A lone histidine sits on one of the helices of today's target, at the edge of a strip of leucines and isoleucines bordered by lysines. The target is a DUF1542 domain-containing protein from Staphylococcus, possibly just one domain of it, and facing it is an 84-residue minibinder with two helices.

Here is the target: EIDRNPNLTDKEKQALKDRINQILQQGHNGINNAMTKEEIEQAKAQLGQALQDIKDLVKAKEDAKNAIKA

And here is the starting binder: SSLSESDKKIAKIIDKINKGLDILQKDKNEVFDLKEKIAAAKSSGSSSKDLSDLIKKLRKAKKKAEKNDDKIAKLFEKLLKAID

The predicted pose of the binder on its target:
């Protein structure tokens, strides 16, 4: 068994942090630049989807960890 | 199988962010509504008292949106810590 997971786990954590910071920055830009209620709704929907993707990615990471244990 | 304690914390923070976004949307909609009311009041020749009251309401609505946006940013900080 090769123990690459500690290094890949660190890279995965950094990638998640980078993505979360990107989501925050894009959300602030989208909300601050919005000129209509429709643009706010779109910015909110985009943020919500990006956050759902984070939830899904965390779940996929846990599923991969459980599959290795089997 | 069941989520880890860290995964449950991440999901709860994301749920709080989504609820905060609902509130921020409501705040921003109020800002847009007040801007529209001010434009209409100017066009209709409303008194300077009525315009001043609307502008004061706009200032308060913008400040409320800023405070709620700050709460969301702090929740993002908590999310980053939960990843670590």
């Amino acid at each position: 068994e090769i123990d690459r997971n500690p290094n890949l786990t660190d890279k995965e954590k950094q990638a998640l942090k980078d993505r979360i910071n990107q989501i925050l920055q894009q959300g602030h830009n989208g909300i601050n630049n919005a000129m209509t209620k429709e643009e706010i709704e779109q910015a909110k929907a985009q943020l919500g989807q990006a956050l759902q993707d984070i939830k899904d990615l965390v779940k996929a990471k846990e599923d991969a960890k459980n599959a290795i244990k089997a | 199988s069941s989520l880890s304690e860290s995964d449950k914390k991440i999901a709860k923070i994301i749920d709080k962010i989504n609820k905060g976004l609902d509130i921020l949307q409501k705040d921003k909609n109020e800002v847009f509504d007040l801007k529209e009311k001010i434009a209409a009041a100017k066009s209709s020749g409303s008194s300077s008292k009525d315009l001043s009251d609307l502008i004061k309401k706009l200032r308060k609505a913008k400040k409320k949106a800023e405070k709620n946006d700050d709460k969301i940013a702090k929740l993002f900080e908590k999310l980053l810590k939960a990843i670590d």

All the structures here are modeled, so take every effect on binding as a prediction rather than a measurement. Each variant edits the parent sequence, meaning the best binder so far, and is compared with it.

## Variant 1: position 73

p.Ala73Gln probably makes no difference to binding. On the binder's second helix, alanine only grazes that histidine, target His28. Glutamine reaches far enough to rest against it and form a hydrogen bond. Perhaps that bond merely replaces one with water. We keep the parent sequence.

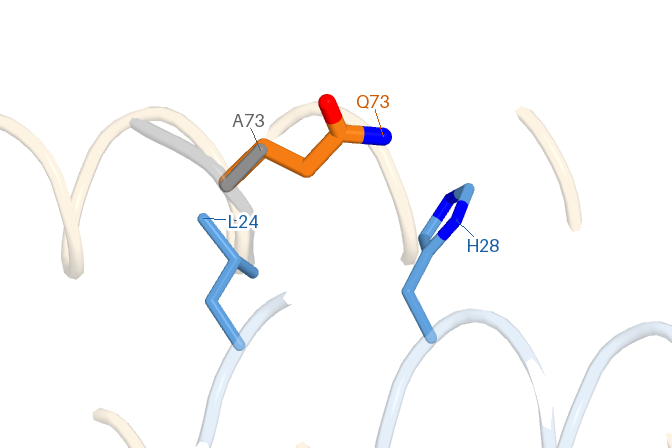
Here is p.Ala73Gln beside target Leu24 and His28, with the old side chain gray, the new one orange and the target's residues blue. In every panel, a dashed line is a polar contact in that particular model; the discussion ignores those that don't recur across predictions.

## Variant 2: positions 7, 14 and 18

We put p.Asp7Met, p.Ile14Phe and p.Asn18Leu to the model. Predicted verdict: a large loss. In the parent's first helix, Asp7 meets target Val58, Ile14 nestles against target Leu51, Ile54 and Lys55, and Asn18 skims the surface. The variant cannot be placed reliably, so we have no new contacts to read. Crowding by phenylalanine is only a guess.

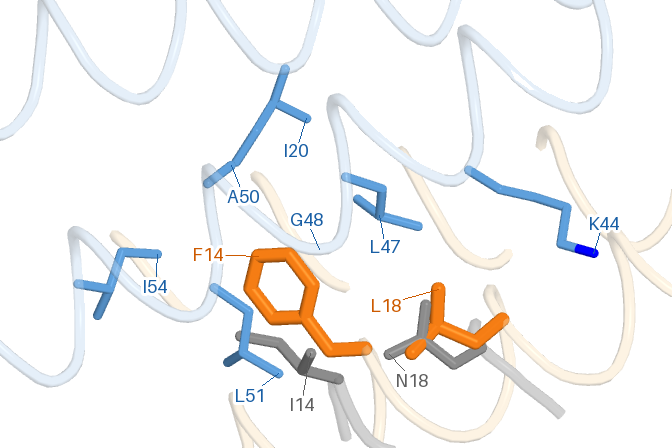
We see p.Ile14Phe and p.Asn18Leu near target Leu47, Gly48, Leu51 and Ile54.

## Variant 3: positions 17, 21 and 25

The trio p.Ile17Leu, p.Leu21Gln and p.Gln25Val is worth a look, because it is predicted to impair binding severely. These first-helix positions keep their neighbors, but polar glutamine now lies on target Leu47, and valine cannot make the old hydrogen bond to target Lys44. Binder Phe76 also slips off target Ile20, Ile23 and Leu51. Any of these changes could contribute.

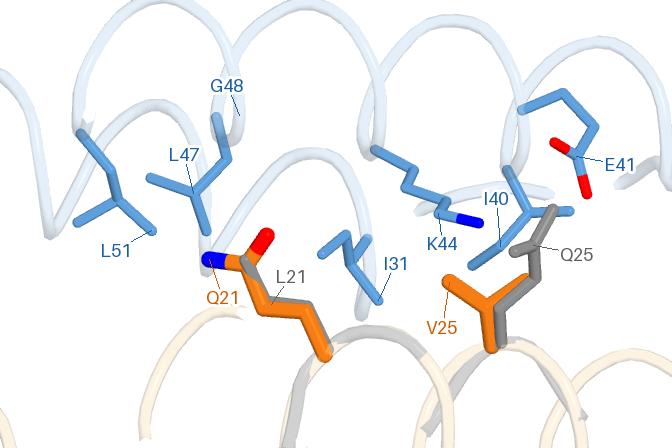
This shows p.Leu21Gln and p.Gln25Val with target Ile40, Lys44 and Leu47.

## Variant 4: position 18

p.Asn18Asp probably leaves binding unchanged. Both side chains only brush target Gly48 and Leu51, so the new charge presumably stays in water.

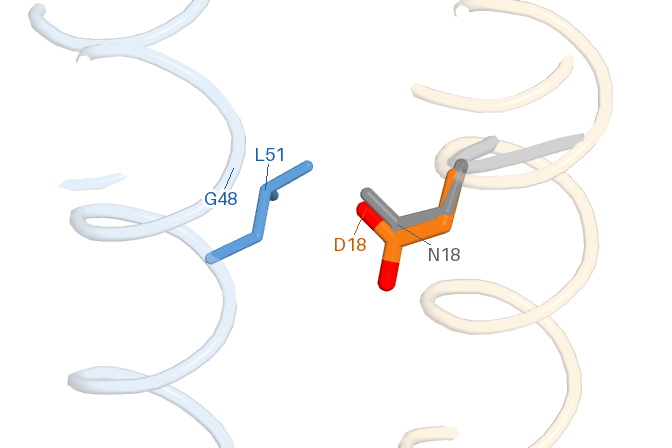
Here p.Asn18Asp appears beside target Gly48 and Leu51.

## Variant 5: position 32

Next comes p.Phe32Met. Predicted verdict: neutral. Further along the first helix, phenylalanine covers target Met35, Thr36, Lys37 and Ile40, where a loop enters a helix. Methionine covers the same patch, suggesting that the aromatic ring is dispensable.

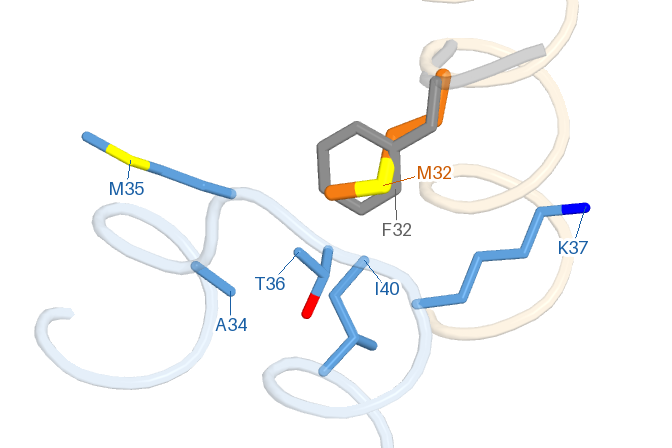
We see p.Phe32Met against target Met35, Thr36, Lys37 and Ile40.

## Variant 6: positions 4, 14 and 79

Together, p.Ser4Thr, p.Ile14Phe and p.Leu79Phe merit a look, because they are expected to impair binding. Thr4, in the binder's opening loop, loses a faint touch on target Glu62. Phe14 trades target Ile54 for Gln52, while Phe79, on the second helix, adds target Ile54 to its hold on Ile20. Binder Asp15 loses its salt bridge to target Lys55. The larger rings may be nudging the helices out of place.

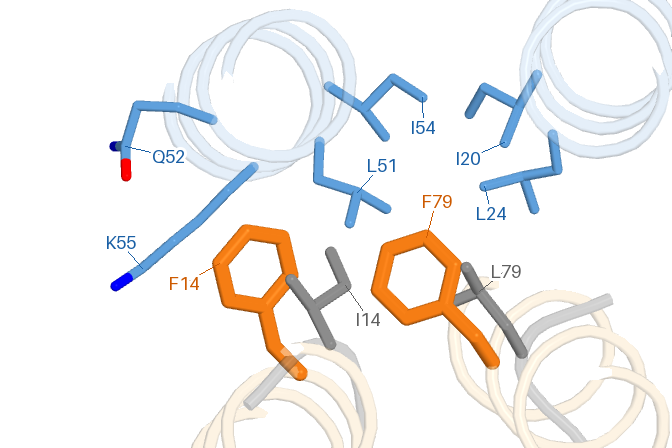
This shows p.Ile14Phe and p.Leu79Phe among target Ile20, Leu51, Gln52, Ile54 and Lys55.

## Variant 7: positions 4, 21 and 28

Combining p.Ser4Asn, p.Leu21Glu and p.Lys28Met probably weakens binding greatly. Asn4 finds no stable partner, while Met28 adds target Gly30 and Ile31 to lysine's contact with target Ile40. Glu21 sets a charge against hydrophobic target Leu47. I suspect that mismatch, because shielding a charge from water is costly, but it is not tested alone.

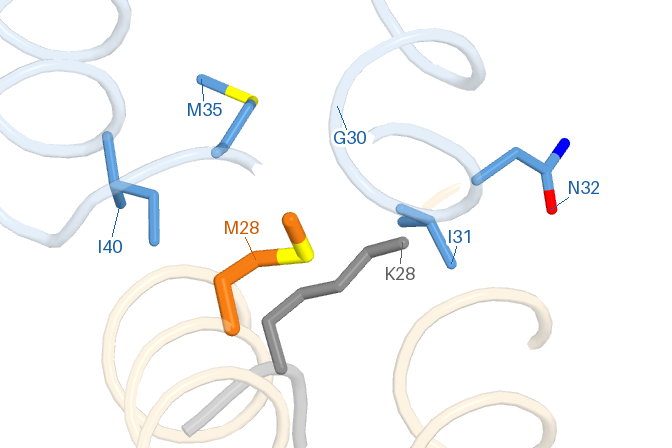
Here p.Lys28Met appears with target Gly30, Ile31 and Ile40.

## Variant 8: positions 3, 11 and 83

We put p.Leu3Tyr, p.Ala11Val and p.Ile83Val to the model. Predicted verdict: a gain. In the opening loop, tyrosine grazes target Glu62, where leucine has no steady partner. Val11, like alanine, just reaches target Lys55. At the end of the second helix, Val83 keeps target Leu16 and exchanges target Lys13 and Ile20 for Lys17. These modest shifts don't explain the gain or single out an edit. All three enter the parent sequence.

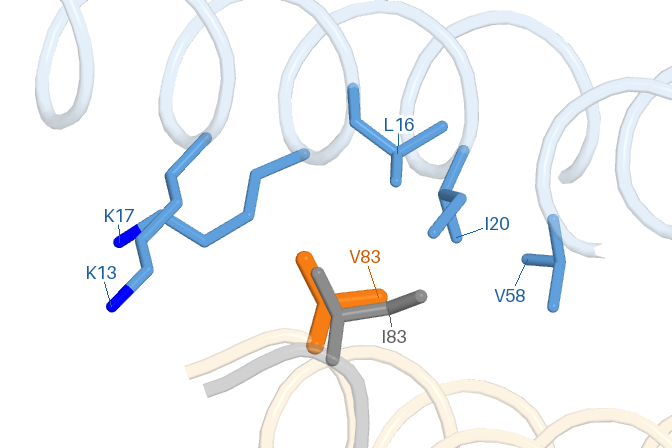
We see p.Ile83Val near target Lys13, Leu16, Lys17 and Ile20.

## Variant 9: position 29

p.Asn29Leu deserves a look, because it is predicted to impair binding. On the first helix, both residues lean on target Lys37. A polar amide may suit that charged neighbor better than leucine does, though the local contacts don't settle it. Asn29 stays.

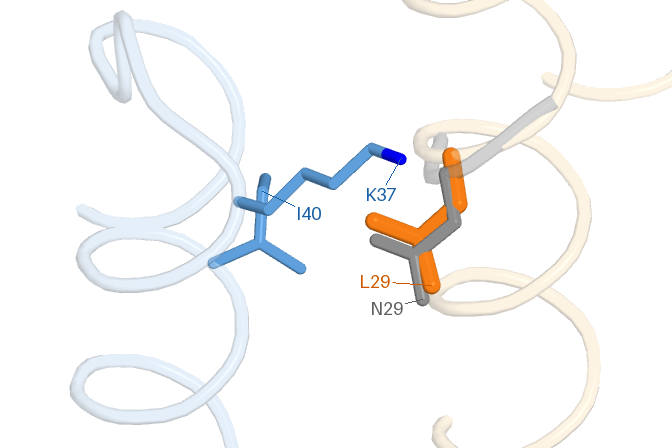
This shows p.Asn29Leu beside target Lys37 and Ile40.

## Variant 10: positions 17, 18 and 76

The set p.Ile17Tyr, p.Asn18Val and p.Phe76Asn probably makes no difference to binding. On the second helix, Phe76 spans target Ile20, Ile23, Leu24 and Leu51, and asparagine retains only Leu24. Val18 remains peripheral. Tyr17, however, keeps target Leu51 and adds target Leu24, so a ring from one helix may compensate for the ring lost from the other.

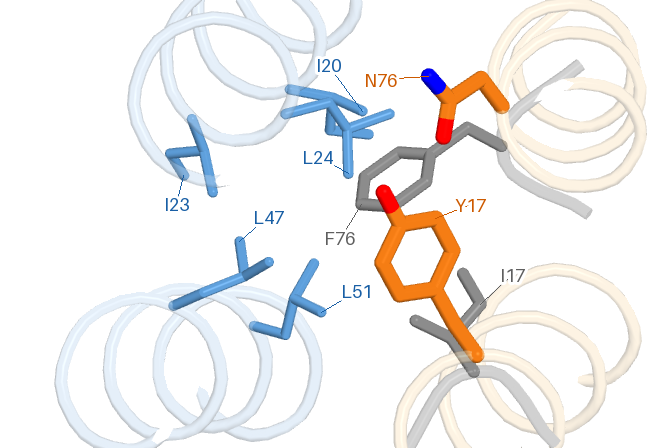
Here p.Phe76Asn and p.Ile17Tyr appear with target Ile20, Ile23, Leu24 and Leu51.

## Variant 11: position 18

Next comes p.Asn18Met. Predicted verdict: neutral. Methionine settles on target Leu51 and Gln52, turning a glancing touch into real contact, while binder Gln25 lets go of target Ile40. Extra contact at this edge apparently buys little.

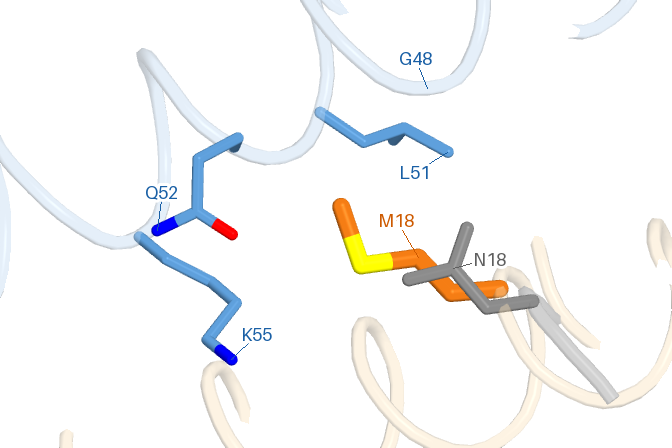
We see p.Asn18Met near target Gly48, Leu51 and Gln52.

## Variant 12: position 32

p.Phe32Met is worth a look in the current parent sequence, because it is not expected to move binding. Methionine again matches phenylalanine on target Met35, Thr36, Lys37 and Ile40, so the tolerance holds in both backgrounds.

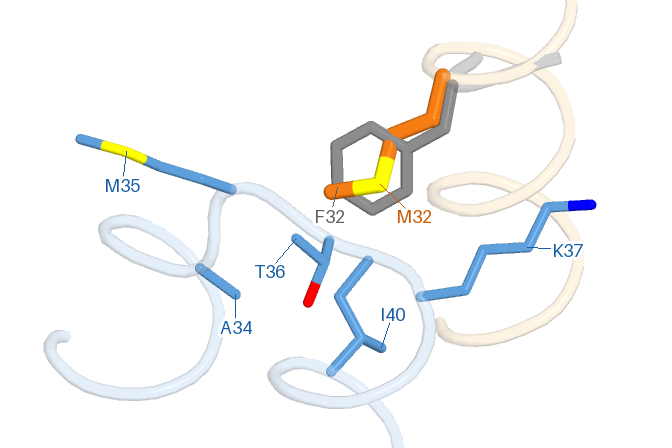
This shows p.Phe32Met with target Met35, Thr36, Lys37 and Ile40.

## Variant 13: position 80

p.Leu80Glu probably leaves binding where it is. Late in the second helix, leucine lies against target Lys17, Ile20 and Asn21. Glutamate gives up Ile20, stays with Lys17 and hydrogen-bonds to Asn21. This partly polar rim seems to accept a hydrogen bond in place of hydrophobic contact.

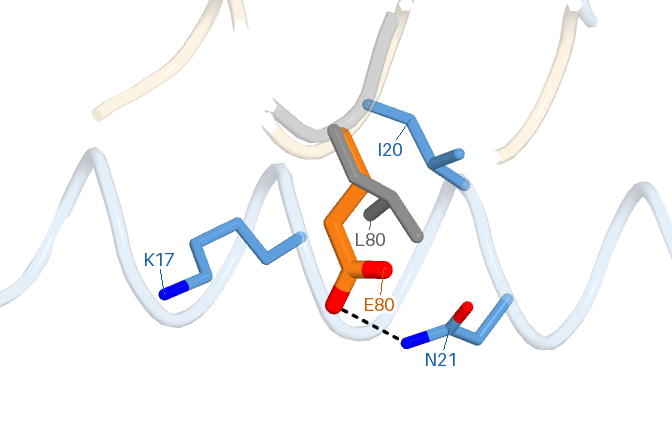
Here p.Leu80Glu appears beside target Lys17, Ile20 and Asn21.

## Variant 14: positions 15, 76 and 80

We put p.Asp15Tyr, p.Phe76Ile and p.Leu80Trp to the model. Predicted verdict: a large loss. Tyrosine abandons the salt bridge to target Lys55. Ile76 leaves the hydrophobic strip for target His28, and Trp80 keeps only target Asn21. With binder Leu79 and Val83 also losing partners, the second helix appears to be displaced, though we cannot say by which edit.

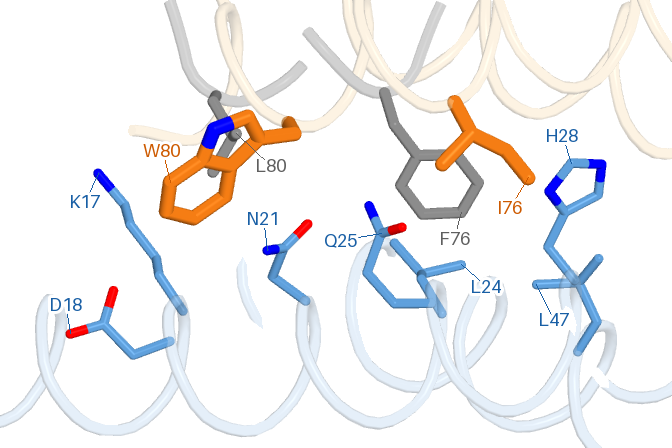
We see p.Phe76Ile and p.Leu80Trp near target Lys17, Asn21, Leu24 and His28.

## Variant 15: positions 2, 32 and 80

The trio p.Ser2Asn, p.Phe32Val and p.Leu80Lys merits a look, because it is predicted to leave binding unchanged. Asn2, in the opening loop, gains a faint touch on target Glu62. The smaller Val32 holds only target Thr36 and Lys37. Lys80 leaves target Lys17, keeps target Ile20 and hydrogen-bonds to target Asn21. Position 80 thus seems to tolerate either charge.

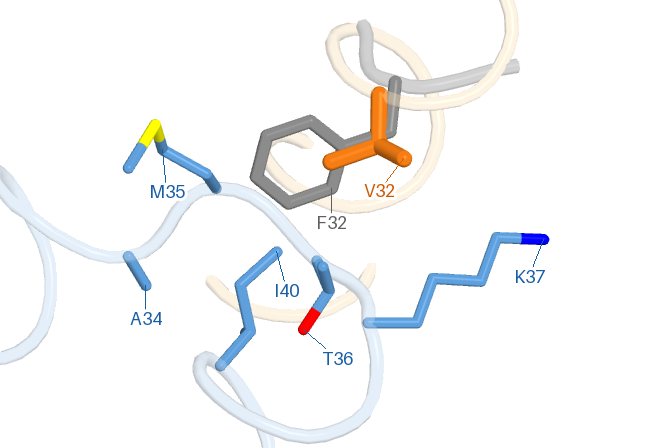
This shows p.Phe32Val with target Met35, Thr36, Lys37 and Ile40.

## Variant 16: positions 24, 25 and 84

Combining p.Leu24Tyr, p.Gln25Glu and p.Asp84Tyr probably impairs binding severely. On the first helix, Tyr24 stays on target Ile31 and adds a hydrogen bond to target Asn32, while Glu25 turns the hydrogen bond with target Lys44 into a salt bridge. At the binder's tail, Tyr84 loses a salt bridge to target Lys17 and a backbone hydrogen bond to target Lys13. Those losses may matter, but the contacts hardly explain so large a drop.

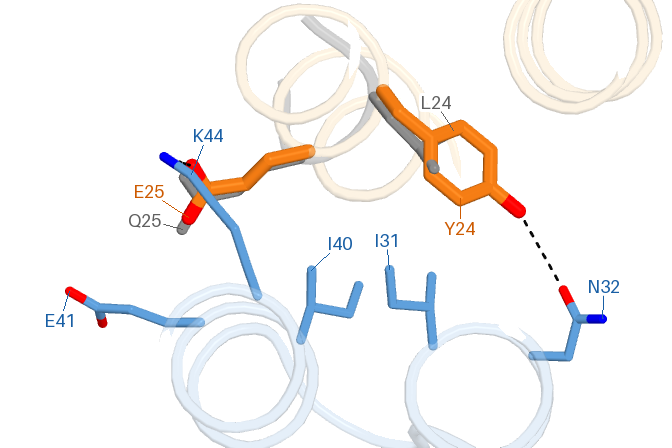
Here p.Gln25Glu and p.Leu24Tyr appear with target Ile31, Asn32, Ile40 and Lys44.

## Variant 17: positions 14, 15 and 25

Next come p.Ile14Glu, p.Asp15Trp and p.Gln25Glu. Predicted verdict: a large loss. Glu14 brings charge onto target Leu51 and loses target Ile54, and Trp15 forfeits the salt bridge to target Lys55. Glu25 pairs with target Lys44 but also sits near the like charge of target Glu41. Binder Phe76 loses most of its hydrophobic partners too, so the blame may be shared.

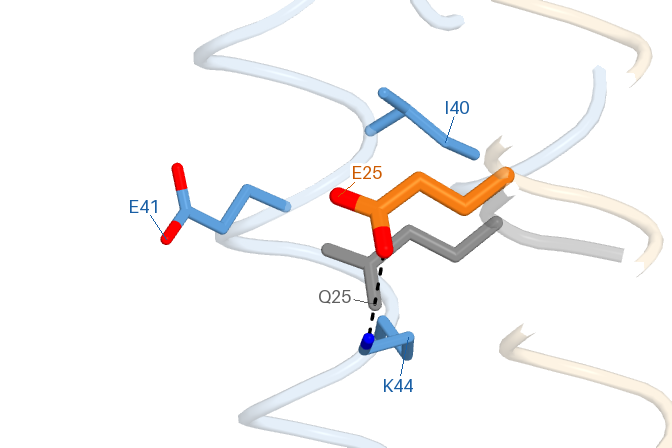
We see p.Gln25Glu among target Ile40, Glu41 and Lys44.

## Variant 18: position 7

p.Asp7Thr is worth a look, because it is predicted to improve binding. Early in the first helix, aspartate touches target Val58 but holds its negative charge close to target Glu62. Threonine keeps Val58 and hydrogen-bonds to Glu62, plausibly turning repulsion into attraction. The neighboring loop engages too: binder Tyr3 hydrogen-bonds to target Asp63, and the backbone of binder Ser4 to target Glu62. This edit joins the parent sequence.

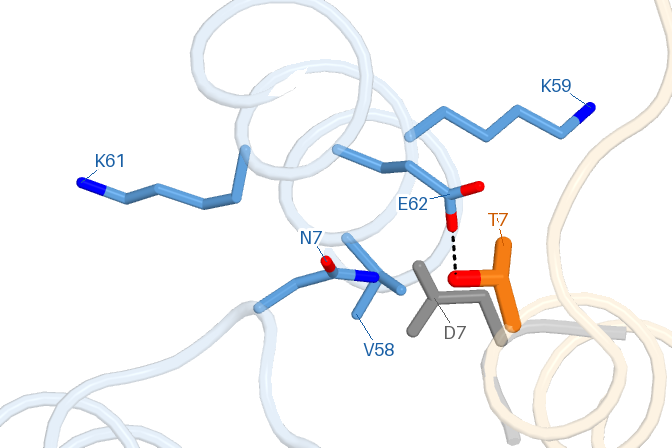
This shows p.Asp7Thr beside target Val58 and Glu62.

## Variant 19: positions 22, 76 and 83

The set p.Asp22Gly, p.Phe76His and p.Val83Ile probably makes no difference to binding. Glycine gives up a first-helix salt bridge to target Lys44. His76 keeps only target Leu24 of its hydrophobic partners but hydrogen-bonds to target Asn21, and Ile83 regains target Lys13 and Ile20. Gains and losses may cancel, and the parent sequence stands.

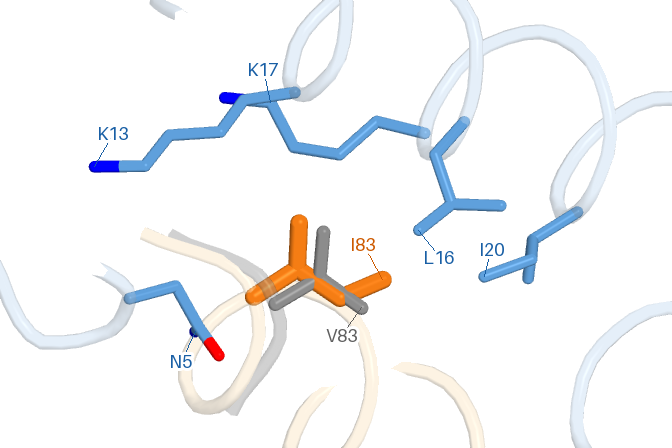
Here p.Val83Ile appears with target Lys13, Leu16, Lys17 and Ile20.

## What the target asks of a binder

The best design is variant 18, carrying p.Leu3Tyr, p.Asp7Thr, p.Ala11Val and p.Ile83Val. It has a confidently modeled interface and is predicted to bind better than the starting binder.

Its sequence is: SSYSESTKKIVKIIDKINKGLDILQKDKNEVFDLKEKIAAAKSSGSSSKDLSDLIKKLRKAKKKAEKNDDKIAKLFEKLLKAVD

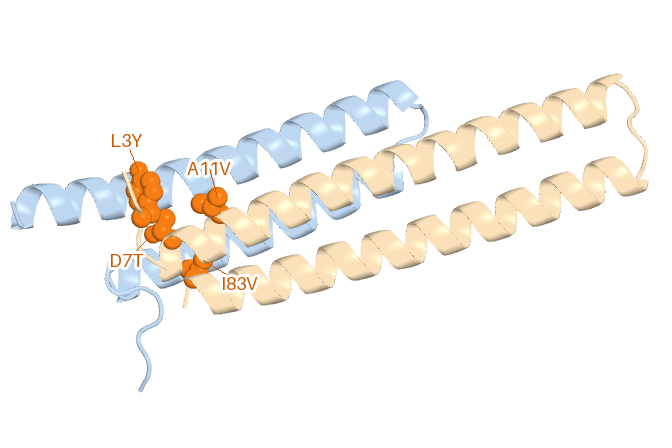
The whole final complex shows the target in pale blue, the binder in pale orange and the side chains that differ from the start as orange spheres.

The predictions favor a hydrophobic center, with binder Ile14 on target Leu51 and Ile54, and binder Leu21 on target Leu47. Binder Phe76 covers the patch around target Ile20 and Leu24, although asparagine or histidine passes there when accompanied by other edits.

Around that center, they favor polar partners for the target's lysines: binder Asp15 for Lys55, Gln25 for Lys44, Asn29 for Lys37 and Asp84 for Lys17. Near acidic target Glu62 and Asp63, they favor uncharged hydrogen-bond donors, such as binder Tyr3 and, most clearly, Thr7. Binder positions 18, 32 and 73 tolerate some change, as does 80 short of tryptophan.

What the predictions discourage, on the binder, is an acid at 7 and leucine at 29. More tentatively, since these edits come only in groups, they argue against phenylalanine or glutamate at 14, polar side chains at 21, aromatic rings at 15, and valine or glutamate at 25.